# Design review: a minibinder for a carboxypeptidase regulatory-like domain-containing protein

Target sequence: MAQMKLFALTLAVFTLSVSGCSQPTRLNEAPMSVNGKVSQGGQPLGDVQVSFQPLEQGHPVSLTVNADGTFQGELIPGNYAYFVAKSATPKSEAAIKKIDPKYLEANLTRSIDVQPGQELAIALD

Starting binder: SIEEKIEQARILIKNLKANRGMPEPAVDTAIMWAIALLVVLAGPDAKEEVEAEGDDSLAGKRRQLERLIRRLEEELAKLEAEAAALNQ

A model of the two together, with the target as the first chain:
Amino acid sequence: MAQMKLFALTLAVFTLSVSGCSQPTRLNEAPMSVNGKVSQGGQPLGDVQVSFQPLEQGHPVSLTVNADGTFQGELIPGNYAYFVAKSATPKSEAAIKKIDPKYLEANLTRSIDVQPGQELAIALD
Amino acid sequence: SIEEKIEQARILIKNLKANRGMPEPAVDTAIMWAIALLVVLAGPDAKEEVEAEGDDSLAGKRRQLERLIRRLEEELAKLEAEAAALNQ
Repeated sequence: MAQMKLFALTLAVFTLSVSGCSQPTRLNEAPMSVNGKVSQGGQPLGDVQVSFQPLEQGHPVSLTVNADGTFQGELIPGNYAYFVAKSATPKSEAAIKKIDPKYLEANLTRSIDVQPGQELAIALD
Repeated sequence: SIEEKIEQARILIKNLKANRGMPEPAVDTAIMWAIALLVVLAGPDAKEEVEAEGDDSLAGKRRQLERLIRRLEEELAKLEAEAAALNQ
């Protein structure tokens, strides 16, 4: 009787641990809250999406940029390549046309360092 | 360095494989990163080759992503062999 309940709890804990556990060999690998801003020519640029590709460890993340140019999300600290893409917002078609096409293409040399406590500043100049 | 390229390629290929079954926006993003990596590993002419093979359907995009992953693994293996030769 108690063995059936204990087995189910053990299986659930093991499943969650496997799903939520990355390789244990790295320190400071947990996702952290980040805030950032996107600008072009010194002006906020919103209604777009920024796609981040980790260059060291982690998984890709896409974050939507609000109309005021701000964005929030969770990222593991480290270096990320990025590009800008259309978001799901209706204004994004017009917003994308303002952007130099080079920022709409993936580029592994266009990167930003994500660190705790620092706001991300993405300038599309 | 060659070692940095190898490590970046390993990380990106792992992430591309994780995106093989994802919805279309994630597949589109994965293809863009795959092409960017291919240009780093095989040179800029590779971009025109893979773009000419494009297909607008989701199934076609998934096939393209699979072909890109296989090609990237081949290029990574060449780079690993070159690095091993340089280090003895």

All structures here are computed rather than measured, as is every verdict on whether binding rises, falls or holds.

## Contacts around target Ala106 and Leu108

The first mutant changes binder alanine 36 to methionine, leucine 37 to lysine and lysine 47 to alanine. In the starting design, which serves as the baseline, Ala36 and Leu37 on helix 2 rest against target Ala106 and Leu108 respectively, while Lys47 on helix 3 forms a salt bridge with target Glu105. After these substitutions, the binder shows a large loss in predicted affinity. No reliable pose emerges; crowding, lost nonpolar contact and the missing salt bridge could each contribute.

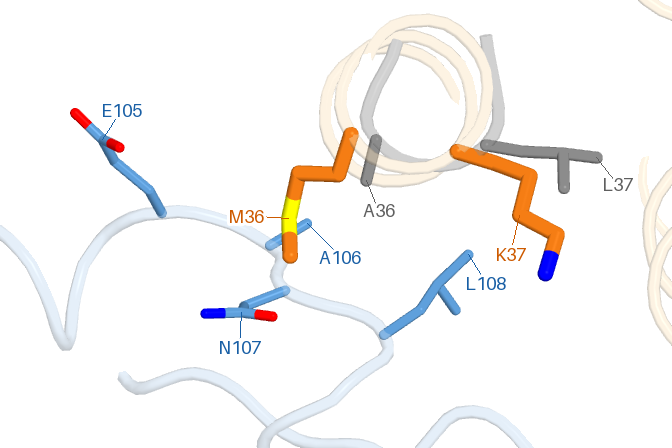
Alanine 36 to methionine and leucine 37 to lysine, overlaid on the baseline pose, with old side chains gray, new ones orange and target Glu105 through Leu108 blue. Only one of the repeated predictions is pictured each time, with dashes for its possible hydrogen bonds; the text goes by what most predictions agree on, which may be fewer bonds.

Next, tryptophan 33 to leucine accompanies alanine 36 to methionine. Binder Trp33, a helical turn from Ala36, spreads across target Gln53, Ala81, Tyr82, Phe83, Ala106 and Leu108. According to the prediction, this mutant binds far worse than the baseline. Its placement is uncertain, plausibly because leucine cannot cover the indole ring's footprint, though Met36 may share the blame.

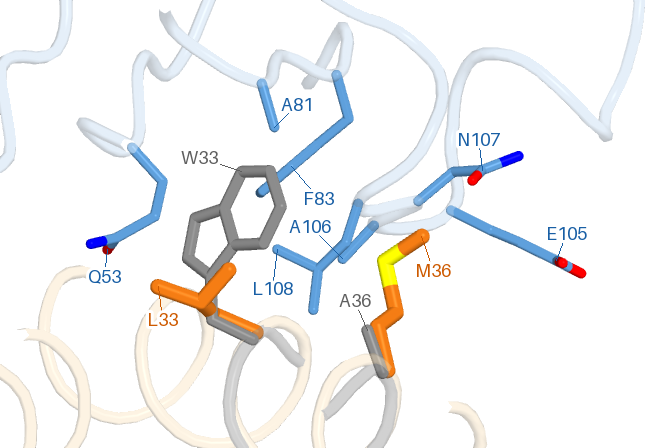
Tryptophan 33 to leucine and alanine 36 to methionine, overlaid on the baseline pose near target Phe83 and Ala106.

Asparagine 15 to glutamine comes with alanine 36 to tryptophan and lysine 47 to arginine. On helix 1, binder Asn15 hydrogen-bonds to the target's Gly58 backbone and touches its Pro60. The predicted consequence is that binding worsens sharply. The complex is poorly defined. Tryptophan's bulk is a natural suspect, although the two conservative substitutions are not tested separately.

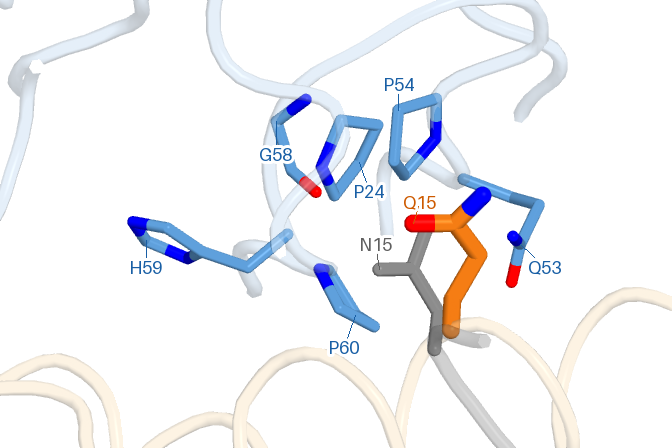
Asparagine 15 to glutamine beside target Gly58, His59 and Pro60.

Tryptophan 33 to isoleucine and lysine 47 to asparagine alter the binder's broad aromatic contact and its partner for target Glu105. Given this pair, the mutant is expected to fall far short of the baseline. It finds no dependable pose even with binder Ala36 intact, perhaps because isoleucine offers no flat ring to lay on the target.

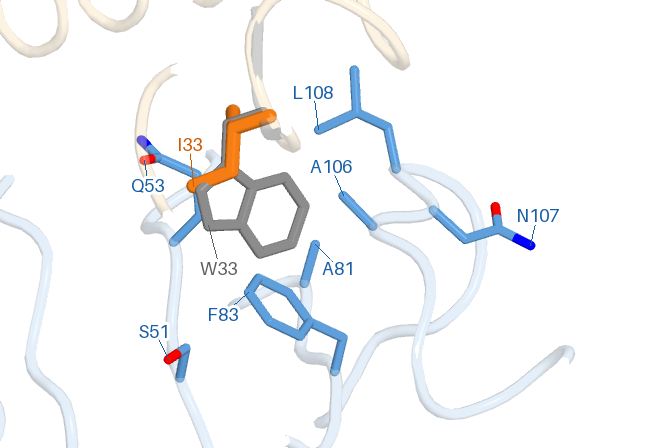
Tryptophan 33 to isoleucine, overlaid on the baseline pose near target Gln53, Ala81 and Phe83.

Leucine 12 to phenylalanine changes a helix 1 residue lying against target Gln53 and Leu108. If the binder takes on this substitution, its engagement is predicted to be severely impaired. The mutant cannot be placed with confidence, suggesting that a rigid ring fits this space poorly.

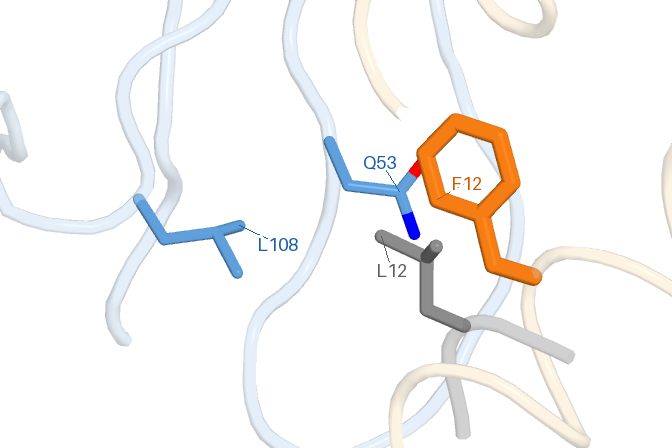
Leucine 12 to phenylalanine beside target Gln53 and Leu108.

Tryptophan 33 to phenylalanine, alanine 36 to leucine and lysine 47 to arginine change residues that meet target Phe83, Ala106 and Glu105. After these substitutions, computed affinity drops far below the baseline's. The pose is unreliable, so keeping an aromatic ring and a positive charge appears insufficient alongside a larger residue 36.

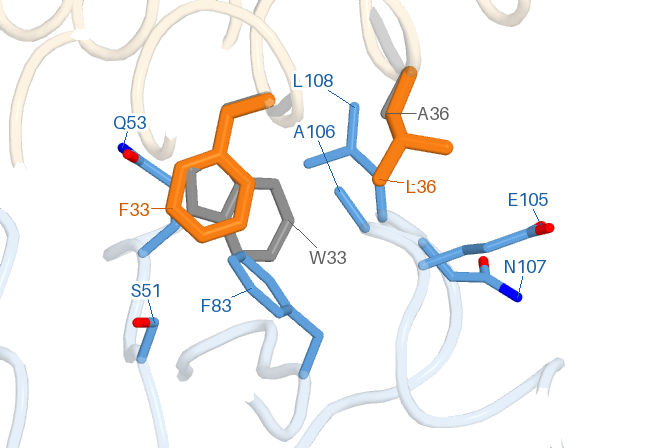
Tryptophan 33 to phenylalanine and alanine 36 to leucine, overlaid on the baseline pose near target Phe83 and Ala106.

Leucine 12 to isoleucine and alanine 36 to leucine revisit the contacts with target Gln53, Leu108 and Ala106. According to the prediction, this mutant binds far worse than the baseline. No clear binding mode remains; either branching near the backbone at position 12 or added volume at 36 could be responsible.

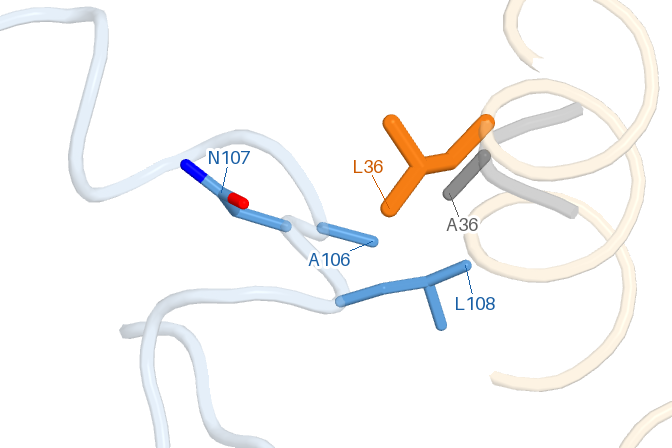
Alanine 36 to leucine beside target Ala106, Asn107 and Leu108.

Tryptophan 33 to isoleucine, alanine 36 to glycine and leucine 37 to arginine rework the helix 2 face that meets target Phe83, Ala106 and Leu108. The modelled consequence is weaker binding. No settled pose appears, probably because nonpolar surface is lost, and glycine may also loosen the helix.

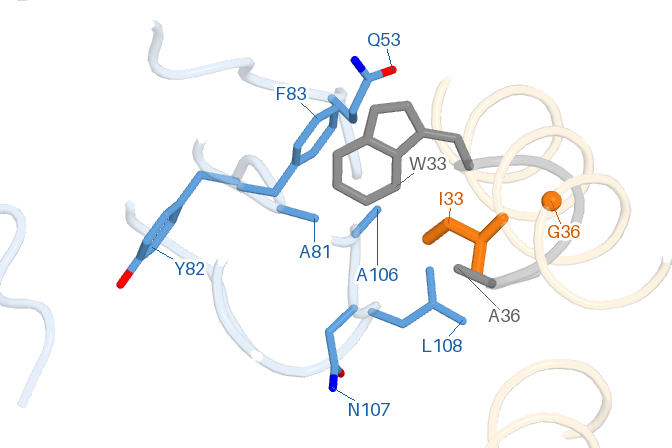
Tryptophan 33 to isoleucine and alanine 36 to glycine near target Phe83, Ala106 and Leu108.

Valine 40 to alanine trims a helix 2 residue that only grazes target Leu108. Given this substitution, the mutant is expected to roughly equal the baseline. Alanine grazes the same residue, suggesting a peripheral position, and binder Asn15 gains a hydrogen bond to target Gln53. The substitution is not kept.

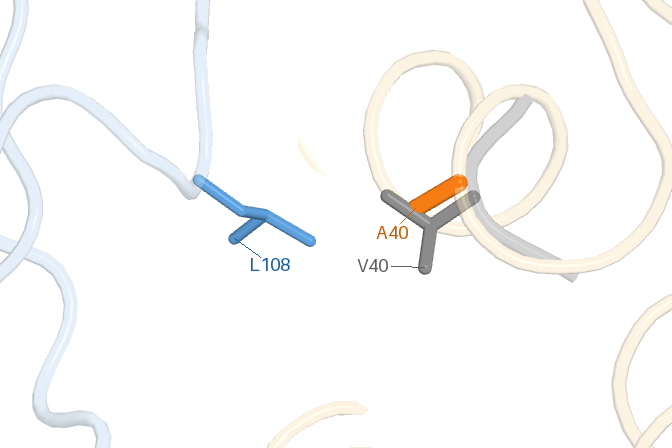
Valine 40 to alanine beside target Leu108.

Glutamine 8 to isoleucine joins leucine 37 to glutamate and lysine 47 to serine. Binder Gln8 brushes target Leu55, while the others meet target Leu108 and Glu105. If the binder takes these on, engagement is expected to be impaired. Placement is uncertain, and a charge beside Leu108 or the lost salt bridge may be why. The starting design remains the baseline.

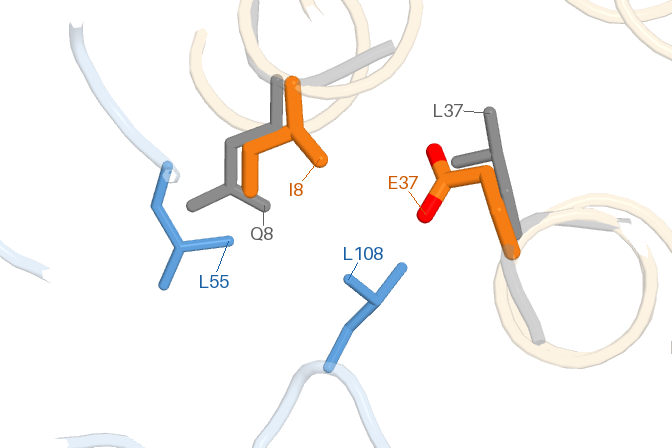
Glutamine 8 to isoleucine and leucine 37 to glutamate, overlaid on the baseline pose near target Leu55 and Leu108.

## The face over the target's strands

Methionine 32 to glutamate changes a helix 2 residue resting on target Phe83 and Glu105. After this substitution, the binder shows a large gain in predicted affinity and becomes the baseline. Glu32 hydrogen-bonds to target Gln49, Ser51 and Ser62, whose amide and hydroxyl donors probably suit a carboxylate. The pose shifts: binder Gln8 now bonds to target Asn107 and the Leu108 backbone, binder Ile11 leaves target Glu56, and binder Asn15 leaves target Gly58 and Pro60.

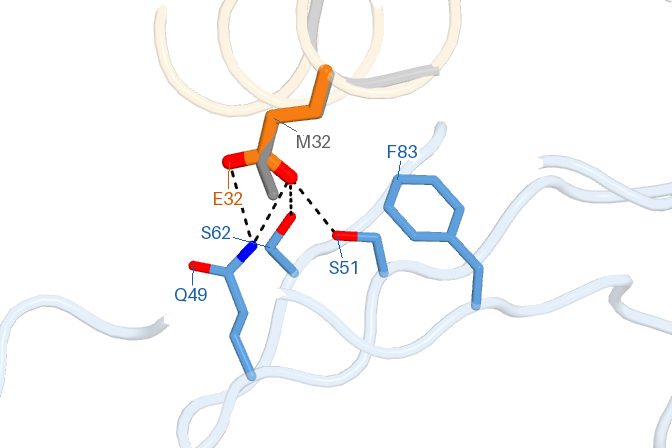
Methionine 32 to glutamate near target Gln49, Ser51 and Ser62, with the old binder overlaid on the new pose.

Leucine 12 to aspartate alters a residue now lying against target Gln53. According to the prediction, this mutant binds far worse than the baseline. It has no convincing pose. Together with the phenylalanine result, this suggests that both leucine's shape and its nonpolar character matter.

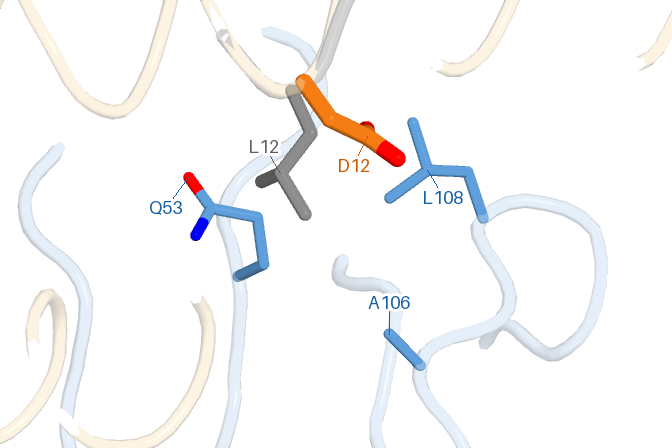
Leucine 12 to aspartate, overlaid on the baseline pose near target Gln53 and Leu108.

Glutamine 8 to tyrosine, alanine 26 to tyrosine and threonine 29 to leucine come together. Binder Gln8 holds target Asn107 and Leu108, Ala26 touches target Pro60, and Thr29 contacts target Pro60 and Val61 while hydrogen-bonding to Ser62. The computed consequence is much weaker binding. No trustworthy arrangement appears; lost hydrogen bonds and extra bulk are both plausible causes.

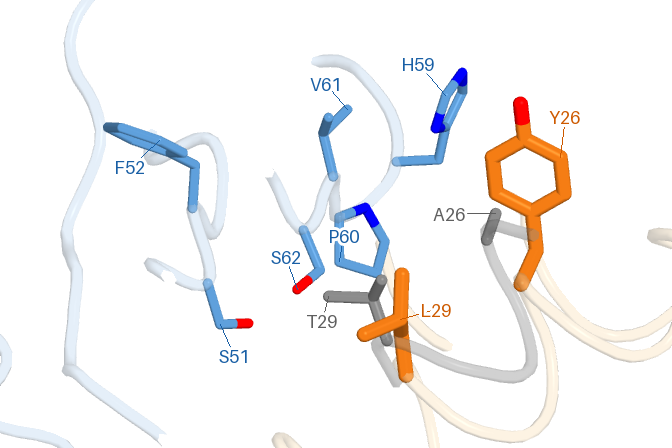
Threonine 29 to leucine and alanine 26 to tyrosine near target Pro60, Val61 and Ser62.

Another mutant takes glutamine 8 to histidine, alanine 30 to phenylalanine and glutamate 32 to histidine. Binder Ala30 skims target Pro60, while Gln8 and Glu32 make the hydrogen bonds just described. Given these substitutions, binding is expected to fall far short of the baseline. In a shifted pose, His8, Phe30 and His32 lie against target Leu55, Pro60 and Phe83 respectively. That packing apparently cannot replace the polar network.

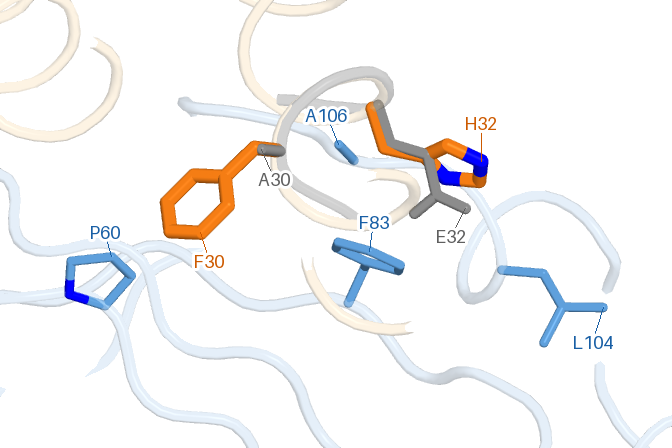
Glutamate 32 to histidine and alanine 30 to phenylalanine near target Pro60 and Phe83, with the old binder overlaid on the new pose.

## Around target Gln53, His59 and Pro60

Asparagine 19 to phenylalanine changes a binder loop residue touching target Pro60, and leucine 37 to isoleucine changes one now just reaching target Ala106. If the binder takes on both, engagement is predicted to be greatly impaired. The pose is unresolved, and these modest contacts do not explain so large a loss.

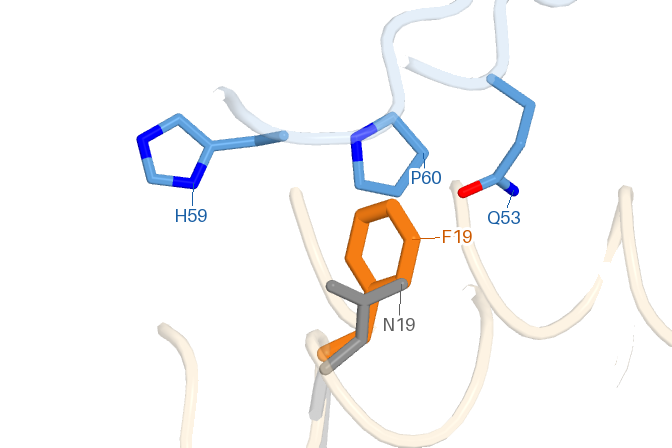
Asparagine 19 to phenylalanine, overlaid on the baseline pose near target His59 and Pro60.

Leucine 12 to methionine, tryptophan 33 to isoleucine and alanine 36 to methionine alter the packing over target Gln53, Phe83 and Ala106. After these substitutions, predicted affinity is far lower. As with every replacement of binder Trp33, no reliable pose appears, though the ring's contribution is never isolated.

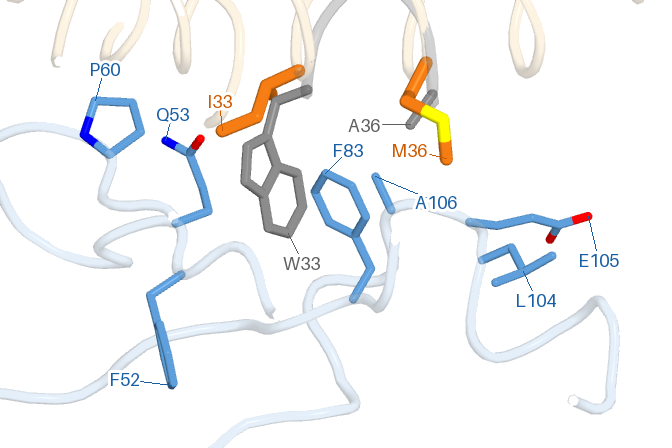
Tryptophan 33 to isoleucine and alanine 36 to methionine near target Gln53, Phe83 and Ala106.

Asparagine 15 to histidine and alanine 30 to tryptophan change residues that respectively hydrogen-bond to target Gln53 and skim target Pro60. According to the prediction, this mutant binds better, and it becomes the baseline. Binder His15 rests on target Leu55, while Trp30 covers target Gln53, His59 and Pro60 and hydrogen-bonds to His59. The added loop coverage may outweigh losses such as binder Leu12's contact with Gln53, but neither substitution can be credited alone.

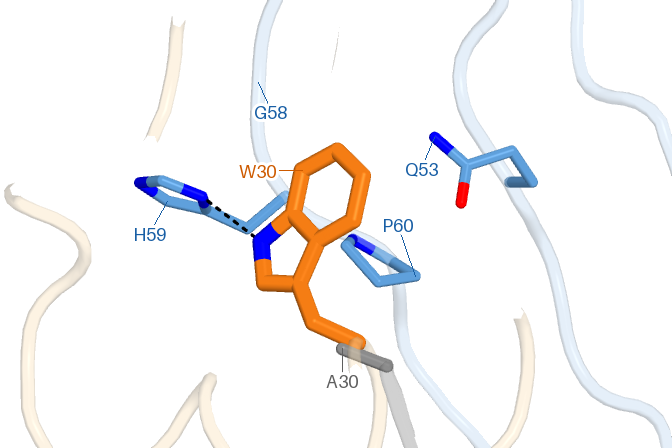
Alanine 30 to tryptophan beside target Gln53, His59 and Pro60.

Glutamine 8 to tyrosine and histidine 15 to aspartate alter helix 1's contacts with target Asn107, Leu108 and Leu55. The predicted consequence is a steep decline in binding. The mutant lacks a clear pose, perhaps because tyrosine cannot reproduce the bond to the Leu108 backbone or aspartate suits Leu55 poorly.

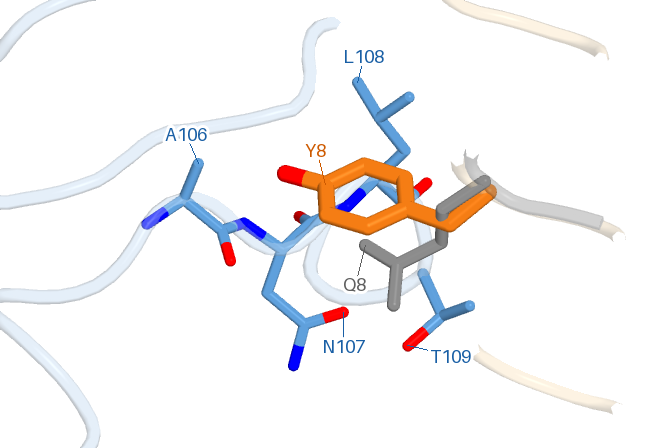
Glutamine 8 to tyrosine, overlaid on the baseline pose near target Asn107 and Leu108.

Tryptophan 30 to alanine accompanies leucine 41 to methionine and alanine 46 to valine. Binder Trp30 covers target Gln53, His59 and Pro60; the others make no consistent target contact. Given these substitutions, the mutant is expected to surpass the baseline, and all are kept. Ala30 only skims Pro60, but binder Leu12 regains target Gln53, and binder His15 trades target Leu55 for Pro54 and a hydrogen bond to Gln53. Removing the ring may open Gln53 to helix 1, although Met41 and Val46, still without steady contacts, could act indirectly.

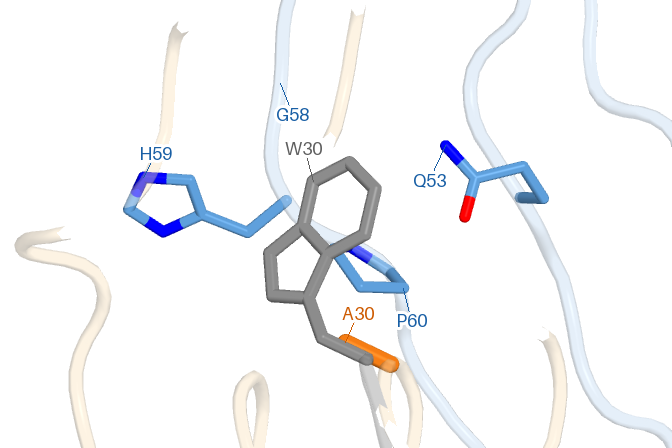
Tryptophan 30 to alanine beside target Gln53, His59 and Pro60.

## The interface as a whole

The best design carries His15, Glu32, Met41 and Val46 and is predicted to bind far better than the start, with a well-defined interface.

Final binder: SIEEKIEQARILIKHLKANRGMPEPAVDTAIEWAIALLVVMAGPDVKEEVEAEGDDSLAGKRRQLERLIRRLEEELAKLEAEAAALNQ

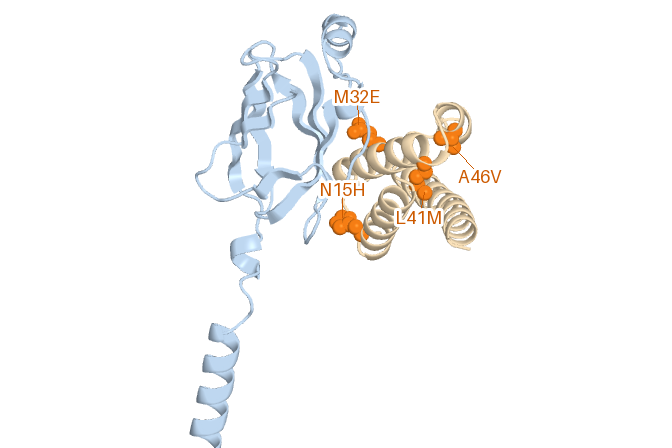
The final complex, with the target pale blue, the binder pale orange and side chains that differ from the start as orange spheres.

The predictions most clearly favor glutamate at binder position 32, accepting hydrogen bonds from target Gln49, Ser51 and Ser62. Beside it they favor broad Trp33 and small Ala36 over target Phe83 and Ala106, plus small Ala26 and hydrogen-bonding Thr29 along target Pro60 to Ser62, although that evidence comes from combined substitutions. On helix 1, they favor Gln8 at the target's Leu108 backbone, with nonpolar Leu12 and hydrogen-bonding His15 at target Gln53. Binder position 30 does not need a large ring.

The predictions disfavor phenylalanine or aspartate at binder position 12 and, less directly, shrinking Trp33, enlarging Ala36, or placing tyrosine at 8 or a charge at 37.